# Editing a nanobody against a bacterial acylphosphatase

## The starting design

We begin with a nanobody of 125 residues, seated against a helix and a nearby strand of its target, an acylphosphatase from Gammaproteobacteria. All structures and changes in binding here are computed predictions, and none has been confirmed by experiment.

Target: MESSQYIFVVSGVVQCVGFRYHTSRQAQAMGLSGYAKNLNDGRVEVLAVGESQQIEKLHAWLNIGPSSAIVDNVDMHQVKDSERQDVRVGTFKIL

Starting nanobody: QVQLVESGGGLVQAGGSLRLACIASGRTFRIKQMAWFRQAPGKEREFVAAISLSDGSTYYGESVKGRFTISRDNAKNTVYLQMNRLKPEDTAVYFCAASFAPFYSYSDEEVYYFWGQGTQVTVSS

Computed backbone of the complex, before any changes:
């Protein structure tokens, strides 16, 4: 069973609207580990670690977000093996 | 954020053809892929065809490959399903679906957050 790591950067009205909380709930329901982190420029960075199919489902959801948010764009980047972060399995942090 | 309206369904003899249309409105610039699904009475919804709105790539369910063609208009707000050599087994309600997700989970209905009401296609023998 092979684990993948992806970083998403979400733009829009996505801070102070419950976005990170709802992202963590979605990711946990999909069995994904990682984090959702507010960036200083108003965007949210999401690290997702787990099965590729589940990461694809999270990616689809991130493009929608909770009803309180307005998502304008989701940039995606696959993390190379040499740059992989150590993430505790079964944890999804809000940062 | 997106509304989808299907049209073009109806009754047709086996071996005949129909062309379905799906018109999208709302935040259509966010749509990355559109698809057709179908559901026959008493059966689960089945993937039919999908198209990427960025580069026009298409994919088809095995049961319709070679008989159905998905396409789009130049404005990318209307998607068509040309259905040829129709069989009684093609009888179903056909649903249009749209997603803001990229075209790599095109056959998974869970990635489609916008759905039409469906249009009935009935193929008689």
């Amino acid at each position: 069973m092979e684990s993948s790591q992806y970083i998403f950067v979400v733009s829009g009205v996505v801070q102070c609207v419950g976005f990170r909380y709802h992202t963590s709930r979605q990711a946990q329901a999909m069995g994904l580990s990682g984090y959702a982190k507010n960036l200083n420029d108003g965007r949210v960075e999401v690290l997702a670690v787990g099965e590729s199919q589940q990461i694809e489902k999270l990616h689809a959801w991130l493009n929608i977000g909770p009803s309180s948010a307005i998502v304008d764009n989701v940039d995606m980047h696959q993390v190379k093996d040499s740059e992989r972060q150590d993430v505790r399995v079964g944890t999804f942090k809000i940062l | 954020q997106v509304q989808l309206v299907e049209s073009g369904g109806g009754l047709v003899q086996a071996g005949g053809s129909l062309r379905l249309a799906c018109i999208a409105s709302g935040r259509t610039f966010r749509i990355k892929q559109m698809a057709w699904f179908r559901q026959a009475p008493g059966k689960e919804r089945e993937f039919v065809a999908a198209i990427s709105l960025s580069d026009g790539s298409t994919y088809y369910g095995e049961s319709v490959k070679g008989r159905f063609t998905i396409s789009r208009d130049n404005a990318k707000n209307t998607v068509y399903l040309q259905m040829n050599r129709l069989k009684p087994e093609d009888t179903a309600v056909y649903f249009c679906a749209a997603s803001f997700a990229p075209f790599y989970s095109y056959s998974d209905e869970e990635v489609y957050y916008f759905w039409g009401q469906g249009t009935q296609v009935t193929v008689s023998s």

Residues are numbered sequentially along each chain, without an antibody numbering scheme.

The nanobody's CDR3 loop covers the helix. At one end, its Y104 and S105 meet the target's E56, Y104 also reaches the target's H59, and its E110 forms a salt bridge with the target's K57. Further along, the binder's A101, P102 and V111 lie against the target's H59 or A60, and the binder's aromatic F100, Y113 and F114 gather around the target's I64. From CDR1, R27 and R30 reach the strand at the target's V71 and D72.

Each variant makes one edit to the current lead, meaning the best design so far, and is compared with it.

## R27F

R27F appears detrimental to predicted binding. The binder's R27, in CDR1, forms a salt bridge with the target's D72. Phenylalanine has no charge to offer that carboxylate, and the variant cannot be placed on the target reliably. We can infer that the charge pairing helps hold CDR1 to the strand, and we keep the arginine.

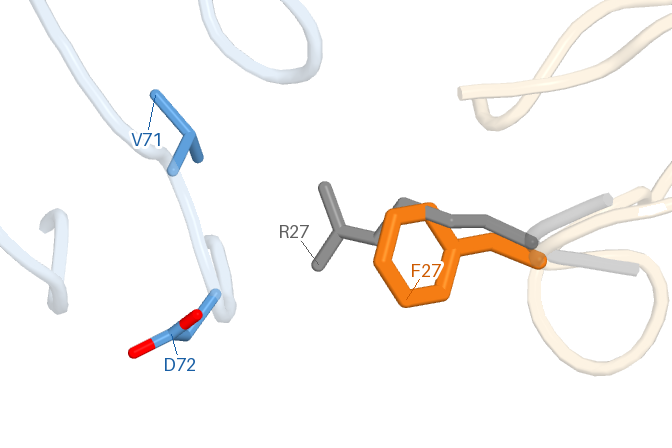
R27F beside the target's V71 and D72, with the old side chain in gray, the new one in orange and target residues in blue. In every panel, a dashed line is a polar contact in that particular model; the text follows the consensus of the predictions, so the two can differ.

## F100Y

As for F100Y, the binder is predicted to end up binding worse. Its F100, in CDR3, rests against the target's N63 and I64. Tyrosine adds only a hydroxyl, yet the modelled complex becomes uncertain. That group may lack room or a hydrogen-bonding partner, though we have no dependable structure to check. F100 stays.

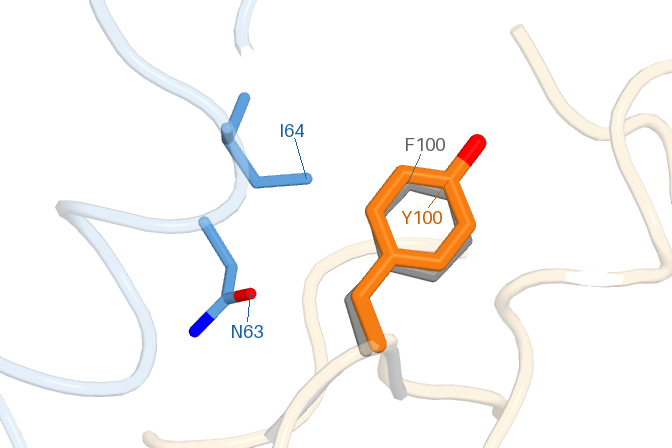
F100Y with the target's N63 and I64.

## F103L

The model suggests that F103L leaves affinity for the target higher than before. The binder's F103 has no persistent contact, whereas leucine settles against the target's E56.

The surrounding CDR3 adjusts too. The binder's Y104 gives up its contacts with the target's H59, the binder's A101 now touches that histidine, and both Y104 and S105 gain backbone hydrogen bonds to E56. The smaller side chain probably lets the loop sit better on this end of the helix. This variant becomes the current lead.

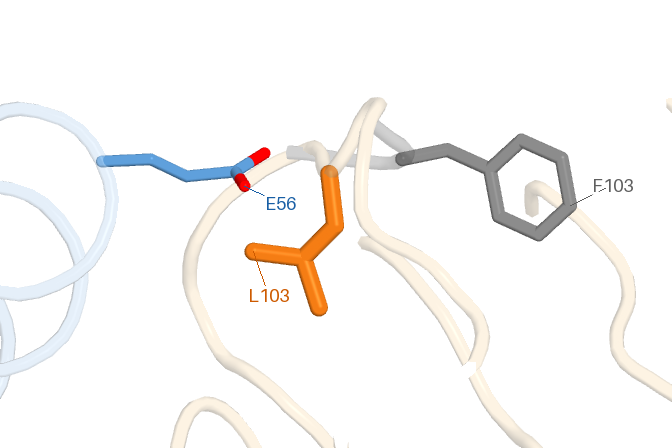
F103L next to the target's E56.

## F114R

Swapping in F114R is expected to leave the nanobody a much weaker binder. Its F114, late in CDR3, leans on the target's I64. Arginine brings a flexible, charged side chain to that nonpolar contact, and no trustworthy binding arrangement emerges. A charge is probably a poor neighbor for the isoleucine, and we keep F114.

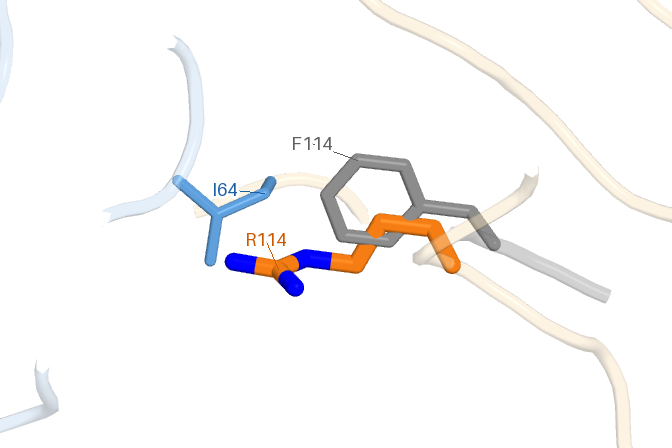
F114R near the target's I64.

## Y104R

So, the Y104R variant versus the current lead: they are predicted to bind about the same. In the lead, the binder's Y104 holds the target's E56 through a backbone hydrogen bond, and arginine preserves it. That plausibly explains why such a different side chain is tolerated.

The new charge forms no salt bridge with E56, and the binder's A101 and P102 slip away from the target's A60 and H59, respectively. We stay with tyrosine.

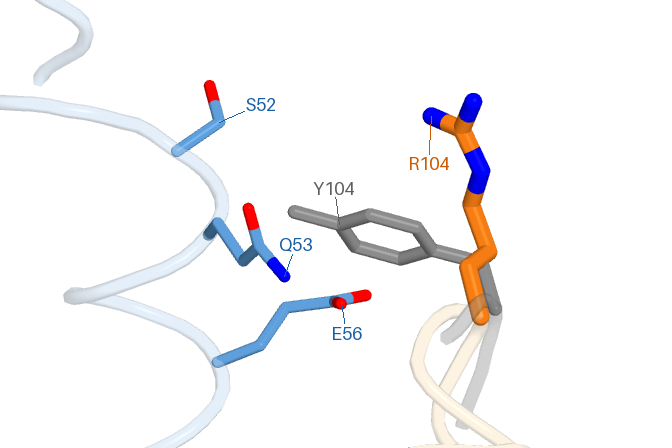
Y104R with the target's S52, Q53 and E56.

## R30V

R30V appears severely detrimental to binding in the prediction. The binder's R30, in CDR1, hydrogen-bonds to the target's N63 and to the backbone of V71 and D72, while also lying against D72. It therefore bridges helix and strand. Valine is short and has no side-chain donors, and the variant finds no well-defined seat. Losing that bridge is the likely cause, so R30 remains.

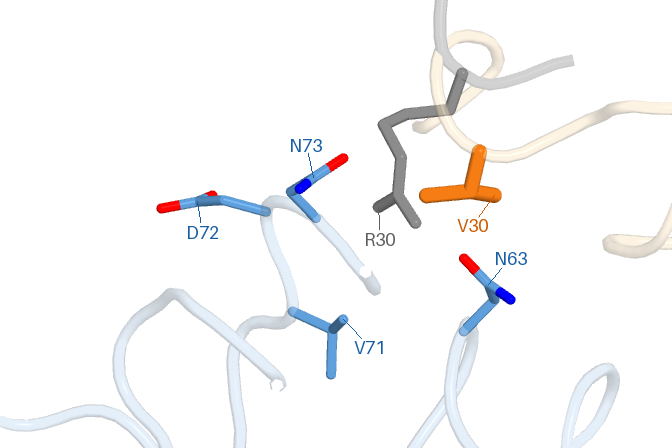
R30V facing the target's N63, V71, D72 and N73.

## P102S

As for P102S, the modelled binder ends up binding better. Its P102 touches the target's H59, while serine makes no lasting contact at all. The neighboring L103 of the binder takes up contact with H59 instead. Elsewhere, the binder's A101 loses the target's A60, and its R27 loses a hydrogen bond to the target's V71 backbone.

These contacts alone do not explain the gain. Proline restricts the backbone, so serine may let CDR3 relax into a better shape. We carry P102S forward with F103L.

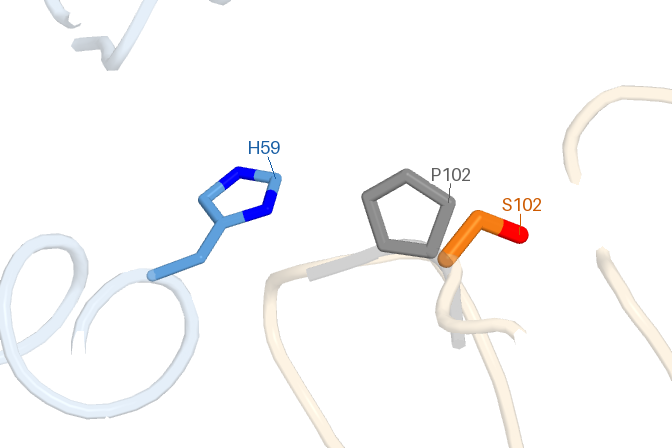
P102S beside the target's H59.

## F114L

The model suggests that F114L leaves affinity far lower than before. Leucine still touches the target's I64, as phenylalanine does. But the binder's Y113 loses I64 and its L103 loses the target's H59, although its E110 gains close contact with the target's K57.

With both arginine and leucine faring badly, being nonpolar is evidently not enough here. The broad ring may support its neighbors as well as touching the target. F114 is retained.

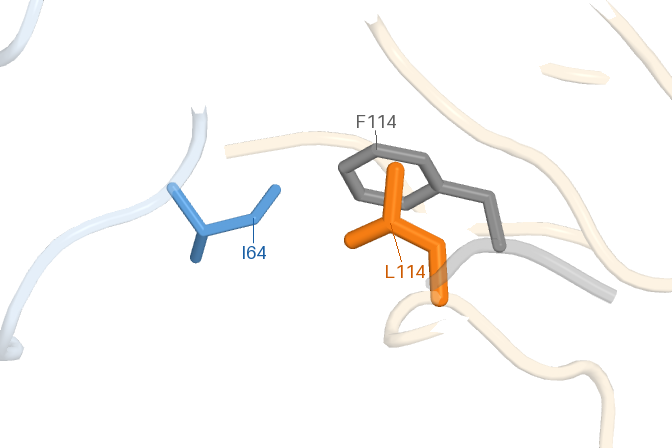
F114L against the target's I64.

## Y113I

Swapping in Y113I should, by the computation, leave a far weaker binder. The binder's Y113, in CDR3, spreads across the target's A60, W61 and I64. Isoleucine is hydrophobic but shorter and branched near the backbone, and with it the model cannot settle on a complex. It probably cannot cover the same stretch of helix. We keep the tyrosine.

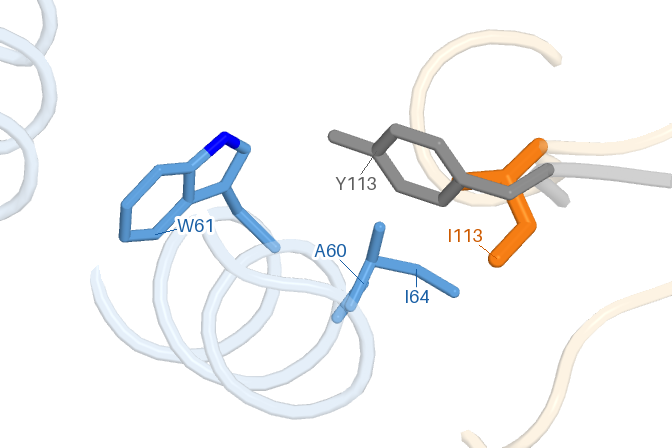
Y113I with the target's A60, W61 and I64.

## A101V

So, A101V versus the current lead: the variant is predicted to bind much more weakly. The binder's A101 touches the target's H59, and valine touches both H59 and A60. The binder's D108 even gains a salt bridge with the target's K57, while its L103 comes off H59.

Added contact, then, need not mean a better design. One reading is that the branched side chain crowds a snug spot and shifts the loop. Alanine stays.

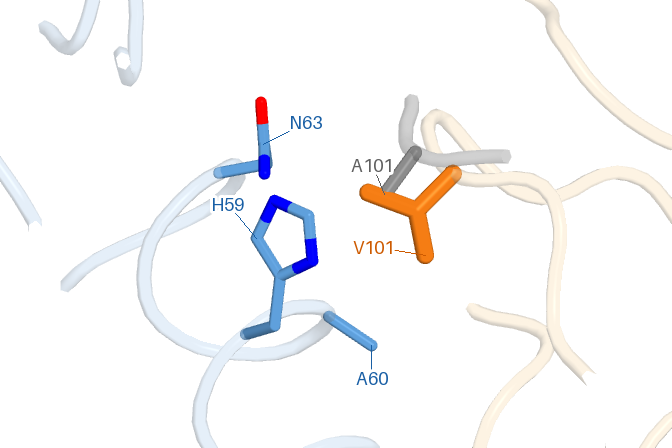
A101V near the target's H59, A60 and N63.

## L103F

L103F appears strongly detrimental to computed binding. This restores the original phenylalanine, now with serine at binder position 102. Leucine contacts the target's E56 and H59, and the ring reaches both of those as well as A60. Meanwhile the binder's V111 loses the target's K57, and its E110 presses against that lysine.

The contacts give no obvious reason for so large a drop. Still, leucine is favored over phenylalanine with either proline or serine next door, which suggests that the ring fits this loop poorly. L103 remains.

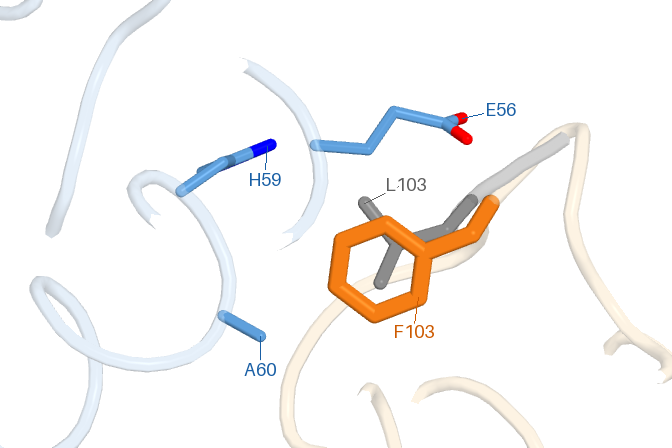
L103F with the target's E56, H59 and A60.

## Y113Q

As for Y113Q, the binder is expected to end up binding far worse. Glutamine puts a flexible polar amide where tyrosine covers the target's A60, W61 and I64, and the variant's placement becomes unreliable. Since neither isoleucine nor glutamine substitutes, this patch seems to favor a large, flat aromatic side chain. The current lead keeps Y113.

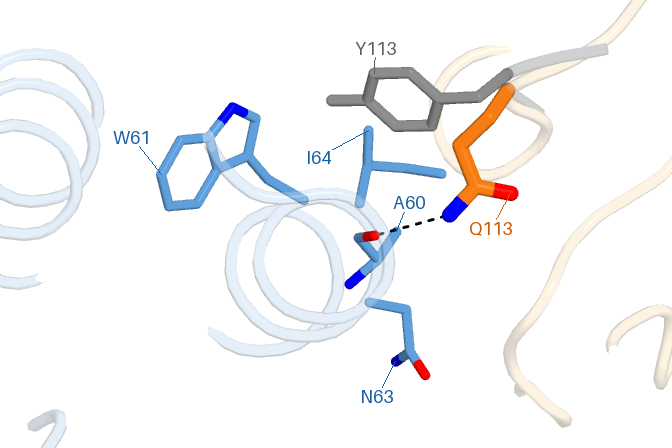
Y113Q beside the target's A60, W61, N63 and I64.

## L103Q

The model suggests that L103Q leaves affinity much lower than before. The binder's leucine lies against the target's E56 and H59. Glutamine is of similar size and could in principle hydrogen-bond to either, but no convincing complex results. Taken with phenylalanine, this points to a preference for a medium-sized aliphatic side chain, and we keep leucine.

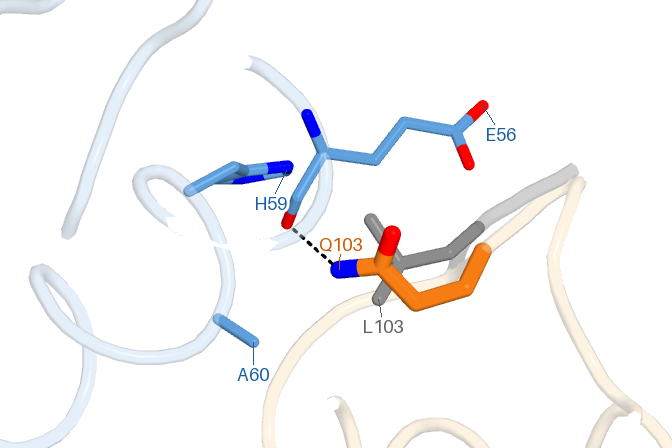
L103Q near the target's E56, H59 and A60.

## V111L

Swapping in V111L is predicted to leave the nanobody a stronger binder. In the current lead, its V111 in CDR3 touches the target's K57, and the longer leucine reaches E56 too. Both target residues are charged, but their side chains have hydrocarbon stems that leucine can rest on, which may account for the gain.

The binder's R27 also recovers its hydrogen bond to the target's V71 backbone, while its L103 loses contact with E56 and H59. V111L joins the current lead.

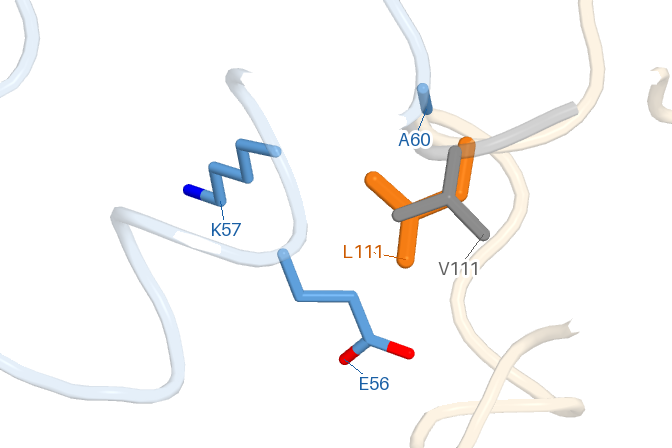
V111L with the target's E56, K57 and A60.

## E109P

So, E109P versus the current lead: the two bind about equally in the model. The binder's position 109, in CDR3, has no consistent contact with the target as either glutamate or proline. The loop seems to tolerate both the lost charge and the stiffer backbone here. We leave E109 in place.

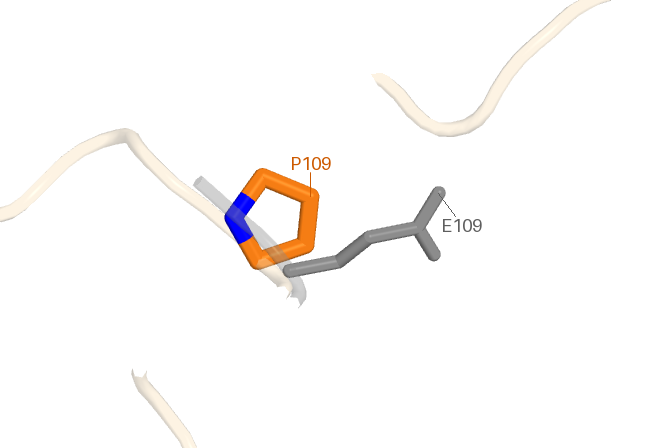
E109P, with no target residue close enough to be drawn.

## R30T

R30T appears highly detrimental to predicted binding. In this lead, the binder's R30 hydrogen-bonds to the side chain of the target's N63 and to the backbone of N63 and V71, and rests against D72. With threonine, the binding arrangement is again in doubt. Unlike valine it has a hydroxyl, but it is just as short, so the position probably needs arginine's reach together with its donors. R30 stays.

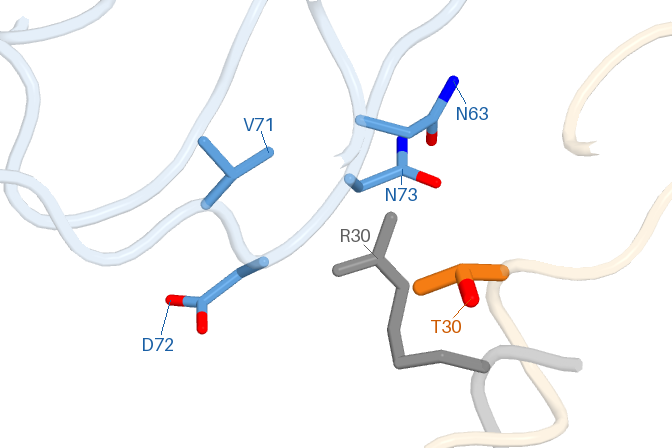
R30T facing the target's N63, V71, D72 and N73.

## Q33E

Q33E appears inconsequential for binding as modelled. Neither glutamine nor glutamate at this CDR1 position of the binder keeps a contact with the target, which probably explains why the added negative charge matters little. We keep Q33.

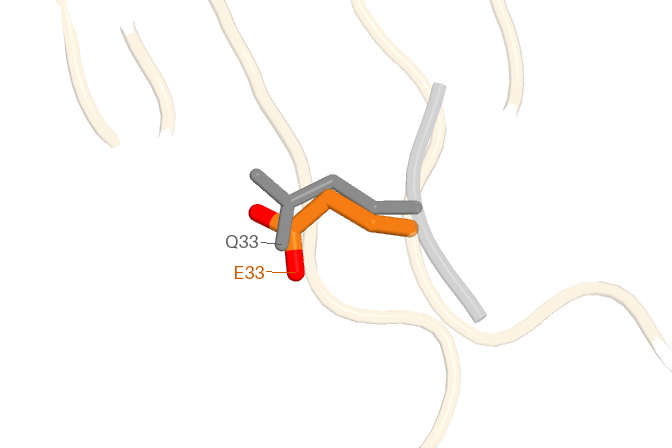
Q33E, with no target residue near enough to show.

## The resulting design

The best design overall carries P102S/F103L/V111L, all in CDR3. It is predicted to bind far better than the start, and its interface is modelled with confidence.

Final nanobody: QVQLVESGGGLVQAGGSLRLACIASGRTFRIKQMAWFRQAPGKEREFVAAISLSDGSTYYGESVKGRFTISRDNAKNTVYLQMNRLKPEDTAVYFCAASFASLYSYSDEELYYFWGQGTQVTVSS

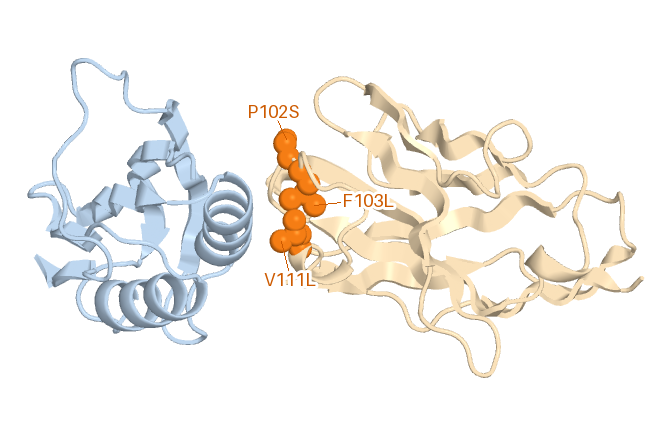
The whole final complex, with the target in pale blue, the binder in pale orange and the side chains that differ from the start as orange spheres.

## What this target wants

At the strand, the predictions favor long, positively charged hydrogen-bond donors: the binder's R27 to pair with the target's D72, and its R30 to link the target's N63 and V71. Around the target's A60, W61 and I64, they favor the binder's aromatic trio of F100, Y113 and F114, with a small A101 against the target's H59 and A60.

At the target's E56 and K57, the favored design uses leucine at binder position 111, a salt bridge from E110 and hydrogen bonds from Y104 and S105, though E110 and S105 are untested by edits. Serine at 102 and leucine at 103 have no lasting target contact in the final model, so they may serve mainly to shape the loop. Binder positions 33, 104 and 109 each tolerate the one alternative tried.

The predictions argue against shortening R30, removing R27's charge, adding a hydroxyl to F100, giving up the rings at 113 and 114, enlarging A101, or putting phenylalanine or glutamine at 103.